# An antibody Fv against a halobacterial output domain

The binder covers an acidic surface of helices and connecting loops on a halobacterial output domain-containing protein from Halobacteriales. The structures and binding effects described here are predicted by computation, not measured in a laboratory.

Target sequence: MSDEPESEIIHRQIDTDQPEPATEVAEIVADIEGKDSTEISNLWECTDEVLQHLFSNPPNAEAQMQVEFSYESYRITVEQDGTTEFIKTE

Starting Fv: VH: EVKLLESGPGLVAPSESLSITCTISGFSRPRYAVSWIRQPPGKGLEWLGVIRGSGRTNFNSLFKSRLSITRDNSKSQVFLEMDSLQTDDTAMYYCAKLNIYYTMDYWGQGTSVTVSS VL: EIVMTQSPKFMSTSIGDRVNITCKATQNVRQKVTWYQQKPGQSPQALIFLASRRNTGVPARFTGSGSGTDFTLTINNVKSEDLADYFCLQSKGGLFTFGSGTKLEIK

A model of the two together, with the target as the first chain:
Amino acid sequence: MSDEPESEIIHRQIDTDQPEPATEVAEIVADIEGKDSTEISNLWECTDEVLQHLFSNPPNAEAQMQVEFSYESYRITVEQDGTTEFIKTE
Amino acid sequence: EVKLLESGPGLVAPSESLSITCTISGFSRPRYAVSWIRQPPGKGLEWLGVIRGSGRTNFNSLFKSRLSITRDNSKSQVFLEMDSLQTDDTAMYYCAKLNIYYTMDYWGQGTSVTVSS
Amino acid sequence: EIVMTQSPKFMSTSIGDRVNITCKATQNVRQKVTWYQQKPGQSPQALIFLASRRNTGVPARFTGSGSGTDFTLTINNVKSEDLADYFCLQSKGGLFTFGSGTKLEIK
């Protein structure tokens, strides 16, 4: 991630006990965009697996692990405690 | 209104290839994933494969060697090709669109394919 | 490959009854199970997604439960329009497997 854009940062908390965290991320983006679940693409493949693993088997809190990726015109950062930021990129 | 429509050959001779086109309307963006499913007469549903908006594919391992799925997003079309058909490939063939829950929430009406000499 | 073992294959029931249809996965699929209804001559339609969430327009008498490997579709107060074939589907890892199906009929 290079330059931080002058975009609004949207903060949400992901439930780390929830077994389908990628779906929760997709739901949040749909809500932010005011779109239905059929109007948003899937969070697929390794992103789904990485988020599920991050919450089900997290490293020690000292690691402060985070996962950052782009999805549906958002740059998304998910922290191991479920703290999540959404930055509109376009 | 979201609609999917399959268009196929109806009748195919044994050992020949099948080509089916799924045309999708009612969506403004072509980034949705599309699955192909078949149903032999009087039998259950059999998943064949999926293509994502990116063009990446996953296939049922039983069909992977004979199957190709491609897309043309400018025409909102997805294509299924299957080689070396035999009589047990006779089935109704469906395309279906996936939502964010990996649910096939929109299905085409299906196109019947009969493999017979 | 993840196999979905669905039972029963056939069920004869009366209007007003409660029906349970089960699927068992050979591996943990978390909540990645969808239940489909297929009425005669029609394409399948989704009833329940993520194991327990009702799709839009699905009556409350349809409920889904389970997580991991064991999943159940329950139809309470069966109505004549519920006569159909029912299929579970697992979607773990972007690879999909249908159960073999359950035909529901009225006695």

Numbering is sequential along each chain. Binder residues are marked VH or VL, and unmarked residues are the target's. Each candidate is built from and compared with the reference, the best design so far.

## CDR-H3 and CDR-L2

Is VH K97L predicted to strengthen or weaken the complex?

Result: Strengthen it, and the candidate becomes the reference. VH Lys97, at the base of CDR-H3, hydrogen-bonds to Thr38, including its backbone. Leucine makes no lasting contact, and VH Asp105 also loses its bond to Thr38. Meanwhile, VH Phe27 settles against Thr38 and VH Asn99 against Ser37, so any benefit seems indirect.

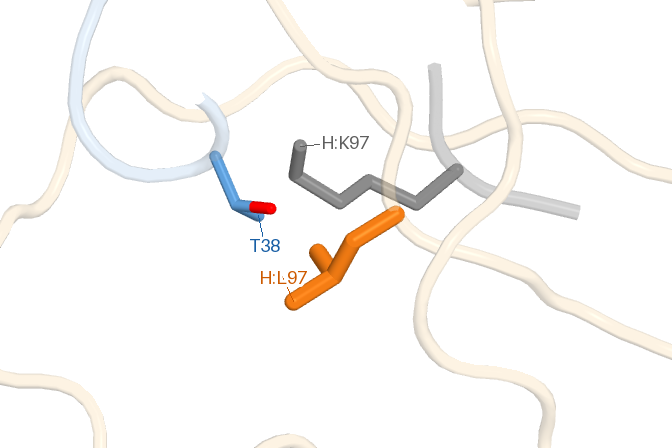
VH K97L near Thr38, with the old side chain gray, the new one orange and the target blue. Throughout, dashed lines are the polar contacts of just the one model drawn; the text goes by what most predictions agree on, which may be fewer bonds.

Does VH Y101L undermine the reference's predicted binding?

Result: Yes, severely. VH Tyr101 lies against Thr23, Glu27 and Ser37 and hydrogen-bonds to Glu27. With leucine, the Fv cannot be placed reliably. The broad ring and hydroxyl probably suit this partly polar patch, and leucine offers neither.

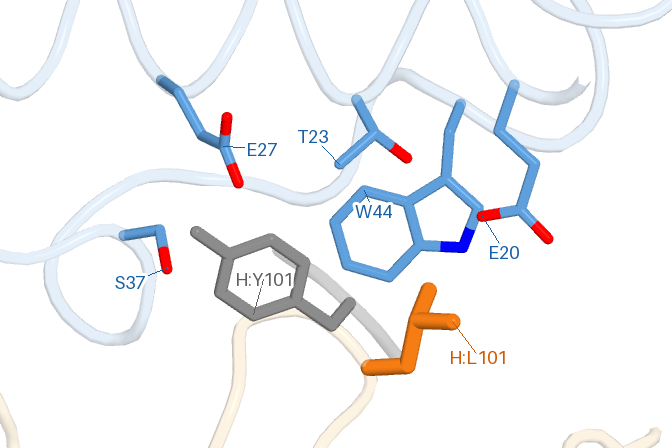
VH Y101L with Glu20, Thr23, Glu27, Ser37 and Trp44.

If the reference acquires VL R53F, which way should binding move?

Result: Sharply downward, most likely. VL Arg53 in CDR-L2 forms a salt bridge with Glu27, while the phenylalanine candidate has no dependable binding mode. A neutral ring cannot pair with a carboxylate, which suggests that this charge pairing matters.

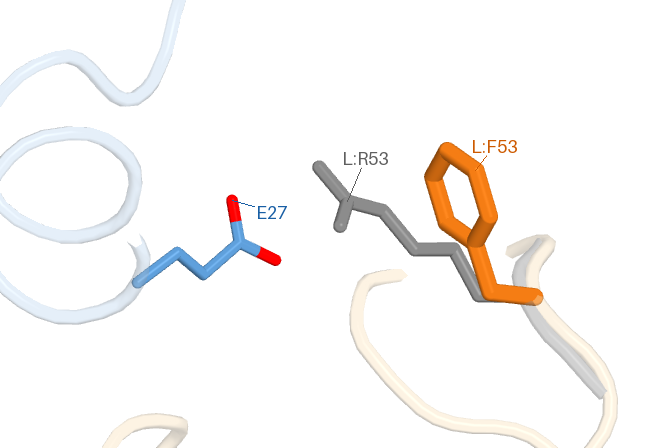
VL R53F beside Glu27, overlaid on the earlier design's pose.

How does VH L97W with VH I100Y stack up against the reference on modelled binding?

Result: Far behind it. VH Leu97 has no stable contact, but VH Ile100 nestles among Ala26, Glu27, Ser37 and Ile40 and bonds backbone to backbone with Ser37. The candidate's placement is uncertain. The large rings may crowd the loop, though neither can be blamed alone.

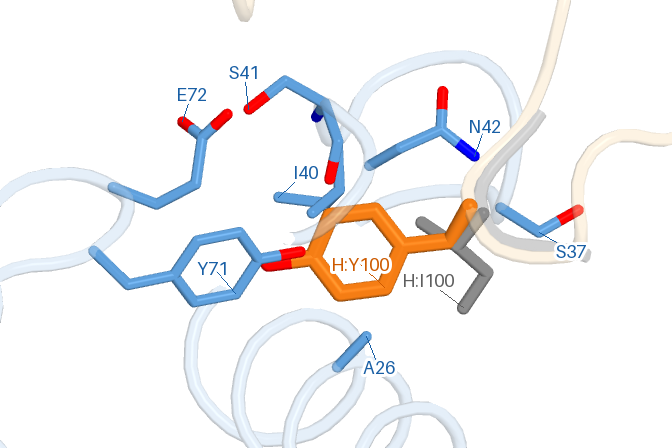
VH I100Y overlaid on the earlier design's pose, near Ala26, Ser37, Ile40 and Asn42.

## The loops facing Trp44, Asp48 and Thr38

What is the expected affinity change for VH R52F with VL K32L?

Result: A decrease. At VH 52, in CDR-H2, arginine's packing on Trp44 gives way to phenylalanine's on Asn42. VL Leu32 still touches Glu20 but lacks lysine's salt bridges to Glu20 and Asp48, and VH Tyr101 slips off Thr23. Losing positive charge against an acidic surface is a plausible cause, though the changes are not tested separately.

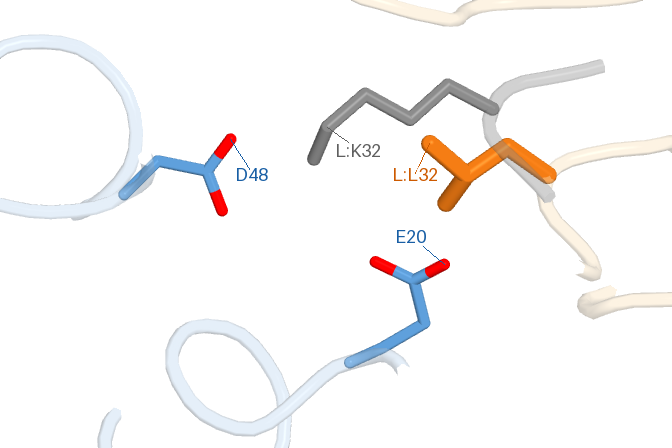
VL K32L with Glu20 and Asp48.

Is VL G93P predicted to strengthen or weaken the complex?

Result: Neither, so the reference stays. VL Gly93 in CDR-L3 only grazes Glu45, whereas proline rests against Trp44, Glu45 and Asp48. The ring appears to fit, but the extra contact brings no clear benefit.

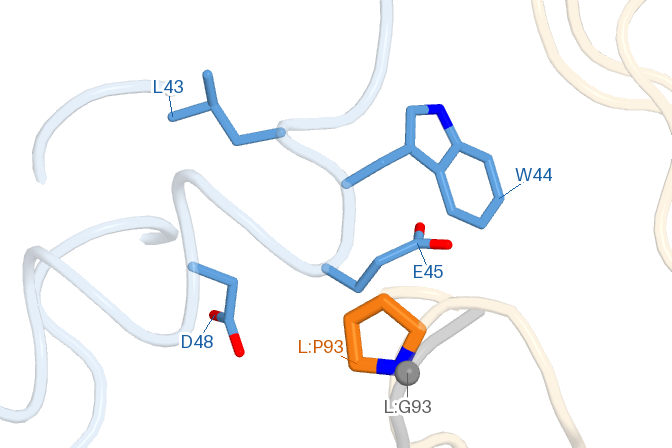
VL G93P with Leu43, Trp44, Glu45 and Asp48.

Does VH Y106N with VL K92D undermine the reference's predicted binding?

Result: Yes, it does. VH Tyr106 leans on Thr38, which the smaller asparagine scarcely reaches. VL Lys92 brushes Glu49, while aspartate makes no lasting contact. Lost packing, added negative charge near an acid, or both could be responsible.

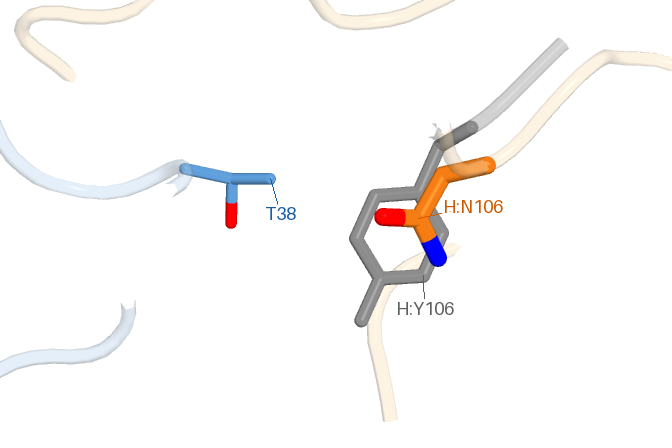
VH Y106N beside Thr38.

If the reference acquires VH R52I and VH N99Q, which way should binding move?

Result: Steeply downward, most likely. In the reference, VH Arg52 lies on Trp44, and VH Asn99 fits against Ser37 and Thr38 while its backbone bonds to Asn42. The candidate yields no trustworthy arrangement. Glutamine's extra length or the loss of arginine might disturb the fit, but their effects cannot be separated.

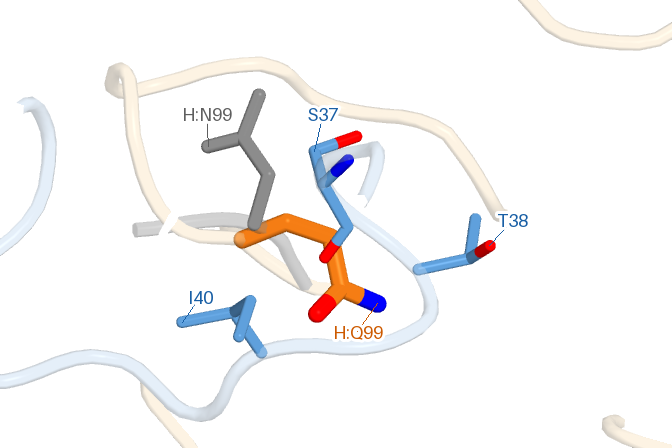
VH N99Q with Ser37, Thr38 and Ile40.

## The middle of CDR-H3 and its surroundings

How does VH I100M with VH Y102N stack up against the reference on modelled binding?

Result: Ahead of it, and both changes carry forward. VH Met100 keeps isoleucine's contacts, reaches Ala30 and adds backbone hydrogen bonds with Ile40 and Asn42. VH Asn102 stays against Asn42 but lacks tyrosine's bond to the Leu43 backbone. VH Arg52 also leaves Trp44, and VH Asn99 loses its backbone bond to Asn42. Flexible, unbranched methionine may seat the loop better, though the gain belongs to the pair.

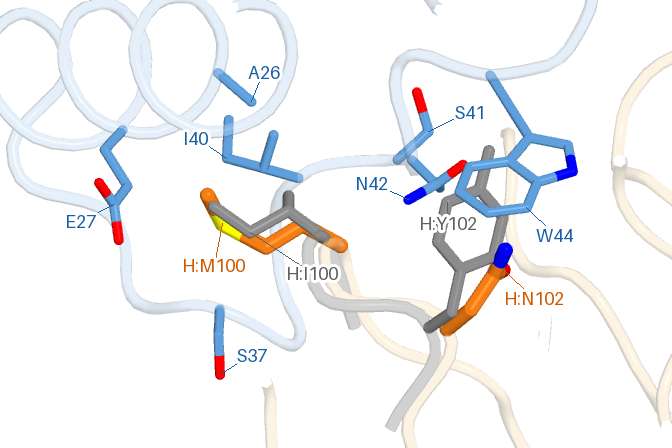
VH I100M and VH Y102N with Ala26, Glu27, Ser37, Ile40, Asn42 and Trp44.

What is the expected affinity change for VH N99D?

Result: None to speak of, and asparagine stays. Aspartate preserves the packing on Ser37 and Thr38 and adds a hydrogen bond to Ser37. The side chains are nearly the same size, so shape may matter more here than that bond.

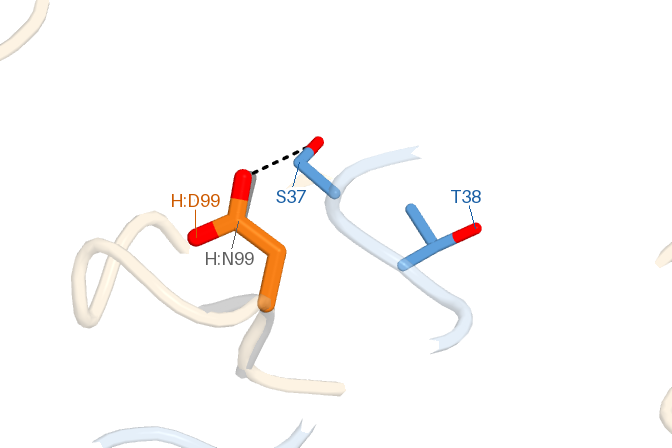
VH N99D with Ser37 and Thr38.

Is VH M100Y predicted to strengthen or weaken the complex?

Result: Weaken it. Tyrosine covers the same residues as methionine, plus Asn42, but loses the backbone pairing with Ile40. VH Arg52 and VH Asn99 gain hydrogen bonds to Asn42, while VH Asn102 comes away from it and VL Gln31 stops packing on Glu20. The rigid ring seems to fit only by shifting its surroundings.

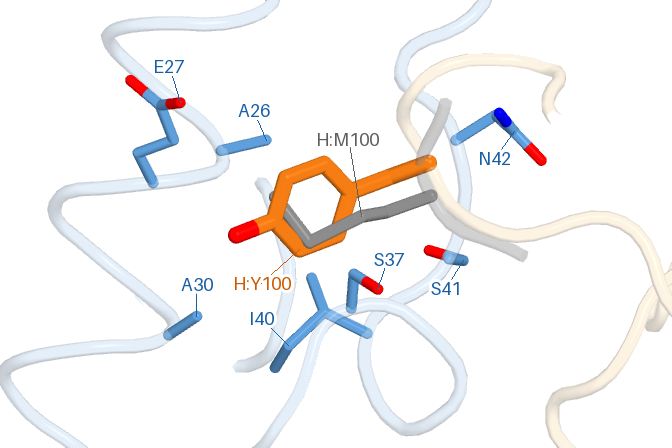
VH M100Y with Ala26, Glu27, Ala30, Ser37, Ile40 and Asn42.

Does VH N99R with VL R30Q undermine the reference's predicted binding?

Result: Yes, badly. VH Asn99 sits against Ser37 and Thr38, while VL Arg30 in CDR-L1 packs on Glu20 and Gln52 and forms salt bridges with Glu20 and Asp48. No convincing complex emerges for the candidate. Arginine may be too long for the first site, and glutamine lacks the charge used at the second. Either could explain the drop.

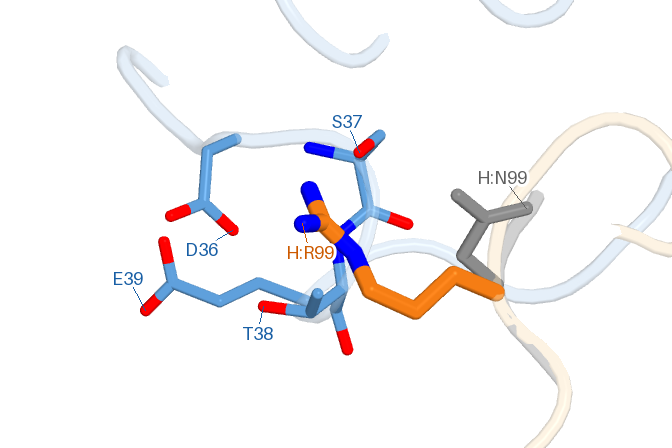
VH N99R overlaid on the earlier design's pose, near Asp36, Ser37, Thr38 and Glu39.

## CDR-L3, the CDR1 loops and the base of CDR-H3

If the reference acquires VL K92E and VL G94S, which way should binding move?

Result: A long way downward, most likely. VL Lys92 only skims Glu49 and VL Gly94 has no consistent contact, yet the candidate cannot be positioned with confidence. Such sparse contacts do not explain the loss. Repulsion from Glu49 or reduced loop flexibility might contribute.

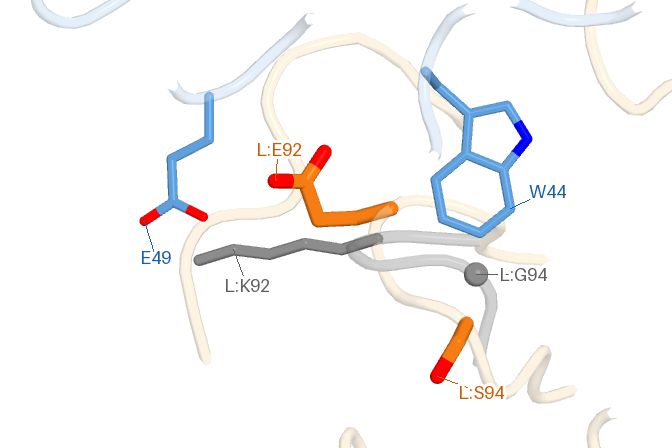
VL K92E and VL G94S with Trp44 and Glu49.

How does VH F27I with VL Q31L stack up against the reference on modelled binding?

Result: Ahead of it, so this pair joins the reference. VH Ile27 in CDR-H1 gives up phenylalanine's contact with Thr38. VL Leu31 keeps glutamine's packing on Pro19 and Glu20 and its backbone bond to Glu20, while VL Arg30 gains packing on Pro19. Leucine may suit the nonpolar proline ring, but neither change is tested alone.

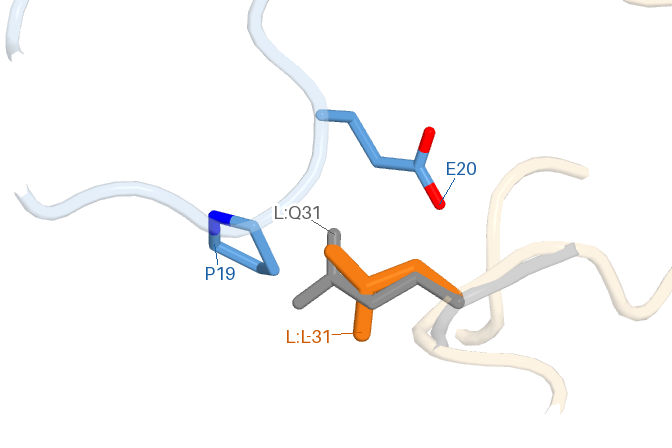
VL Q31L with Pro19 and Glu20.

What is the expected affinity change for VH L97K?

Result: Essentially none, so leucine stays. Lysine regains its hydrogen bonds to Thr38, and VH Arg31 picks up a salt bridge with Glu72 and a bond to Ser73. However, VH Tyr106 leaves Thr38, and VH Arg29 trades its contacts with Thr38 and Glu39 for a place near the like-charged Lys35. Leucine's earlier advantage thus appears to depend on the surrounding sequence.

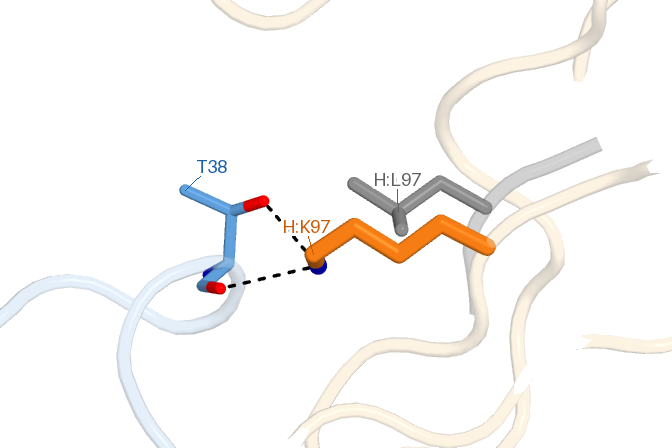
VH L97K beside Thr38.

Is VH R29H predicted to strengthen or weaken the complex?

Result: Neither, and arginine is retained. Histidine likewise bonds to the Thr38 backbone and rests on Glu39, while VH Ser28 gains a hydrogen bond to Glu39. A full positive charge seems unnecessary at this CDR-H1 position.

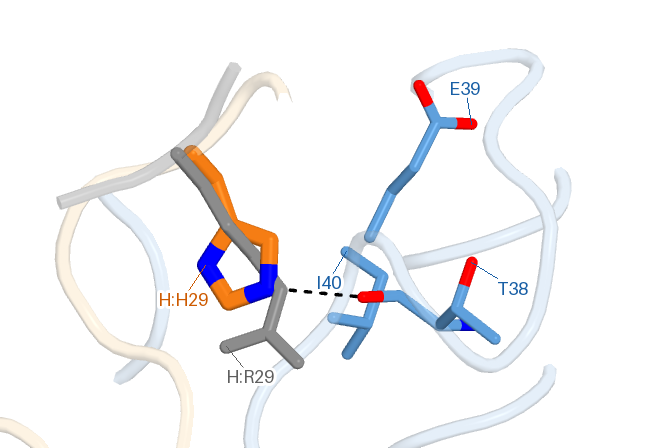
VH R29H with Thr38, Glu39 and Ile40.

Does VL L31W with VL G94R undermine the reference's predicted binding?

Result: Yes, heavily. VL Trp31 still lies on Pro19 and Glu20 but loses leucine's backbone bond to Glu20. VL Arg94, like glycine, hardly meets Glu45. VL Arg30 gains a bond to Gln52 but loses its packing on Pro19 and Glu20 and a salt bridge with Glu49. VL Lys32 and VL Leu50 now touch Trp44. Added bulk at either site may push the light chain out of register.

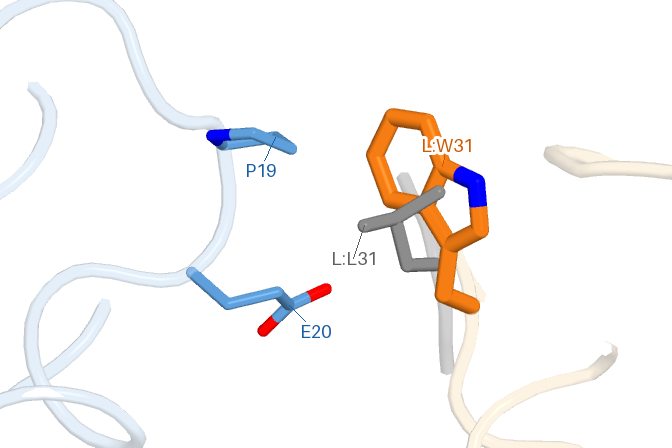
VL L31W with Pro19 and Glu20.

## The whole interface

The best design carries VH F27I, K97L, I100M and Y102N together with VL Q31L. It is predicted to bind far better than the starting Fv, with moderate confidence in the modelled interface.

Final Fv: VH: EVKLLESGPGLVAPSESLSITCTISGISRPRYAVSWIRQPPGKGLEWLGVIRGSGRTNFNSLFKSRLSITRDNSKSQVFLEMDSLQTDDTAMYYCALLNMYNTMDYWGQGTSVTVSS VL: EIVMTQSPKFMSTSIGDRVNITCKATQNVRLKVTWYQQKPGQSPQALIFLASRRNTGVPARFTGSGSGTDFTLTINNVKSEDLADYFCLQSKGGLFTFGSGTKLEIK

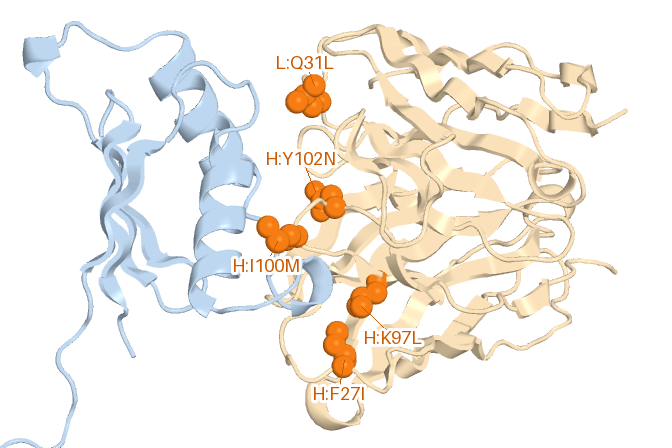
The final complex, with the target pale blue, the binder pale orange and side chains that differ from the start as orange spheres.

The predictions favor a close-fitting CDR-H3. VH 100 suits a flexible hydrophobic side chain such as methionine, lying among Ala26, Glu27, Ala30, Ser37 and Ile40 with its backbone bonded to the target. VH 101 favors tyrosine, which packs and bonds to Glu27. Compact asparagine or aspartate fits VH 99, and the best design has VH Asn102 against Asn42 and VH Tyr106 against Thr38.

Around that loop, the predictions favor positive side chains facing acids: VL Arg53 at Glu27, VL Arg30 and VL Lys32 at Glu20 and Asp48, and VH Arg52 at Glu45. Only VL Arg53 is tested alone. Leucine fits VL 31 beside Pro19, while VH 29, VH 97 and VL 93 allow some choice.

The predictions argue most directly against leucine at VH 101, phenylalanine at VL 53 and tyrosine at VH 100. Paired changes also suggest avoiding longer side chains at VH 99, tryptophan at VH 97 or VL 31, acids at VL 92 and replacements for VL Gly94.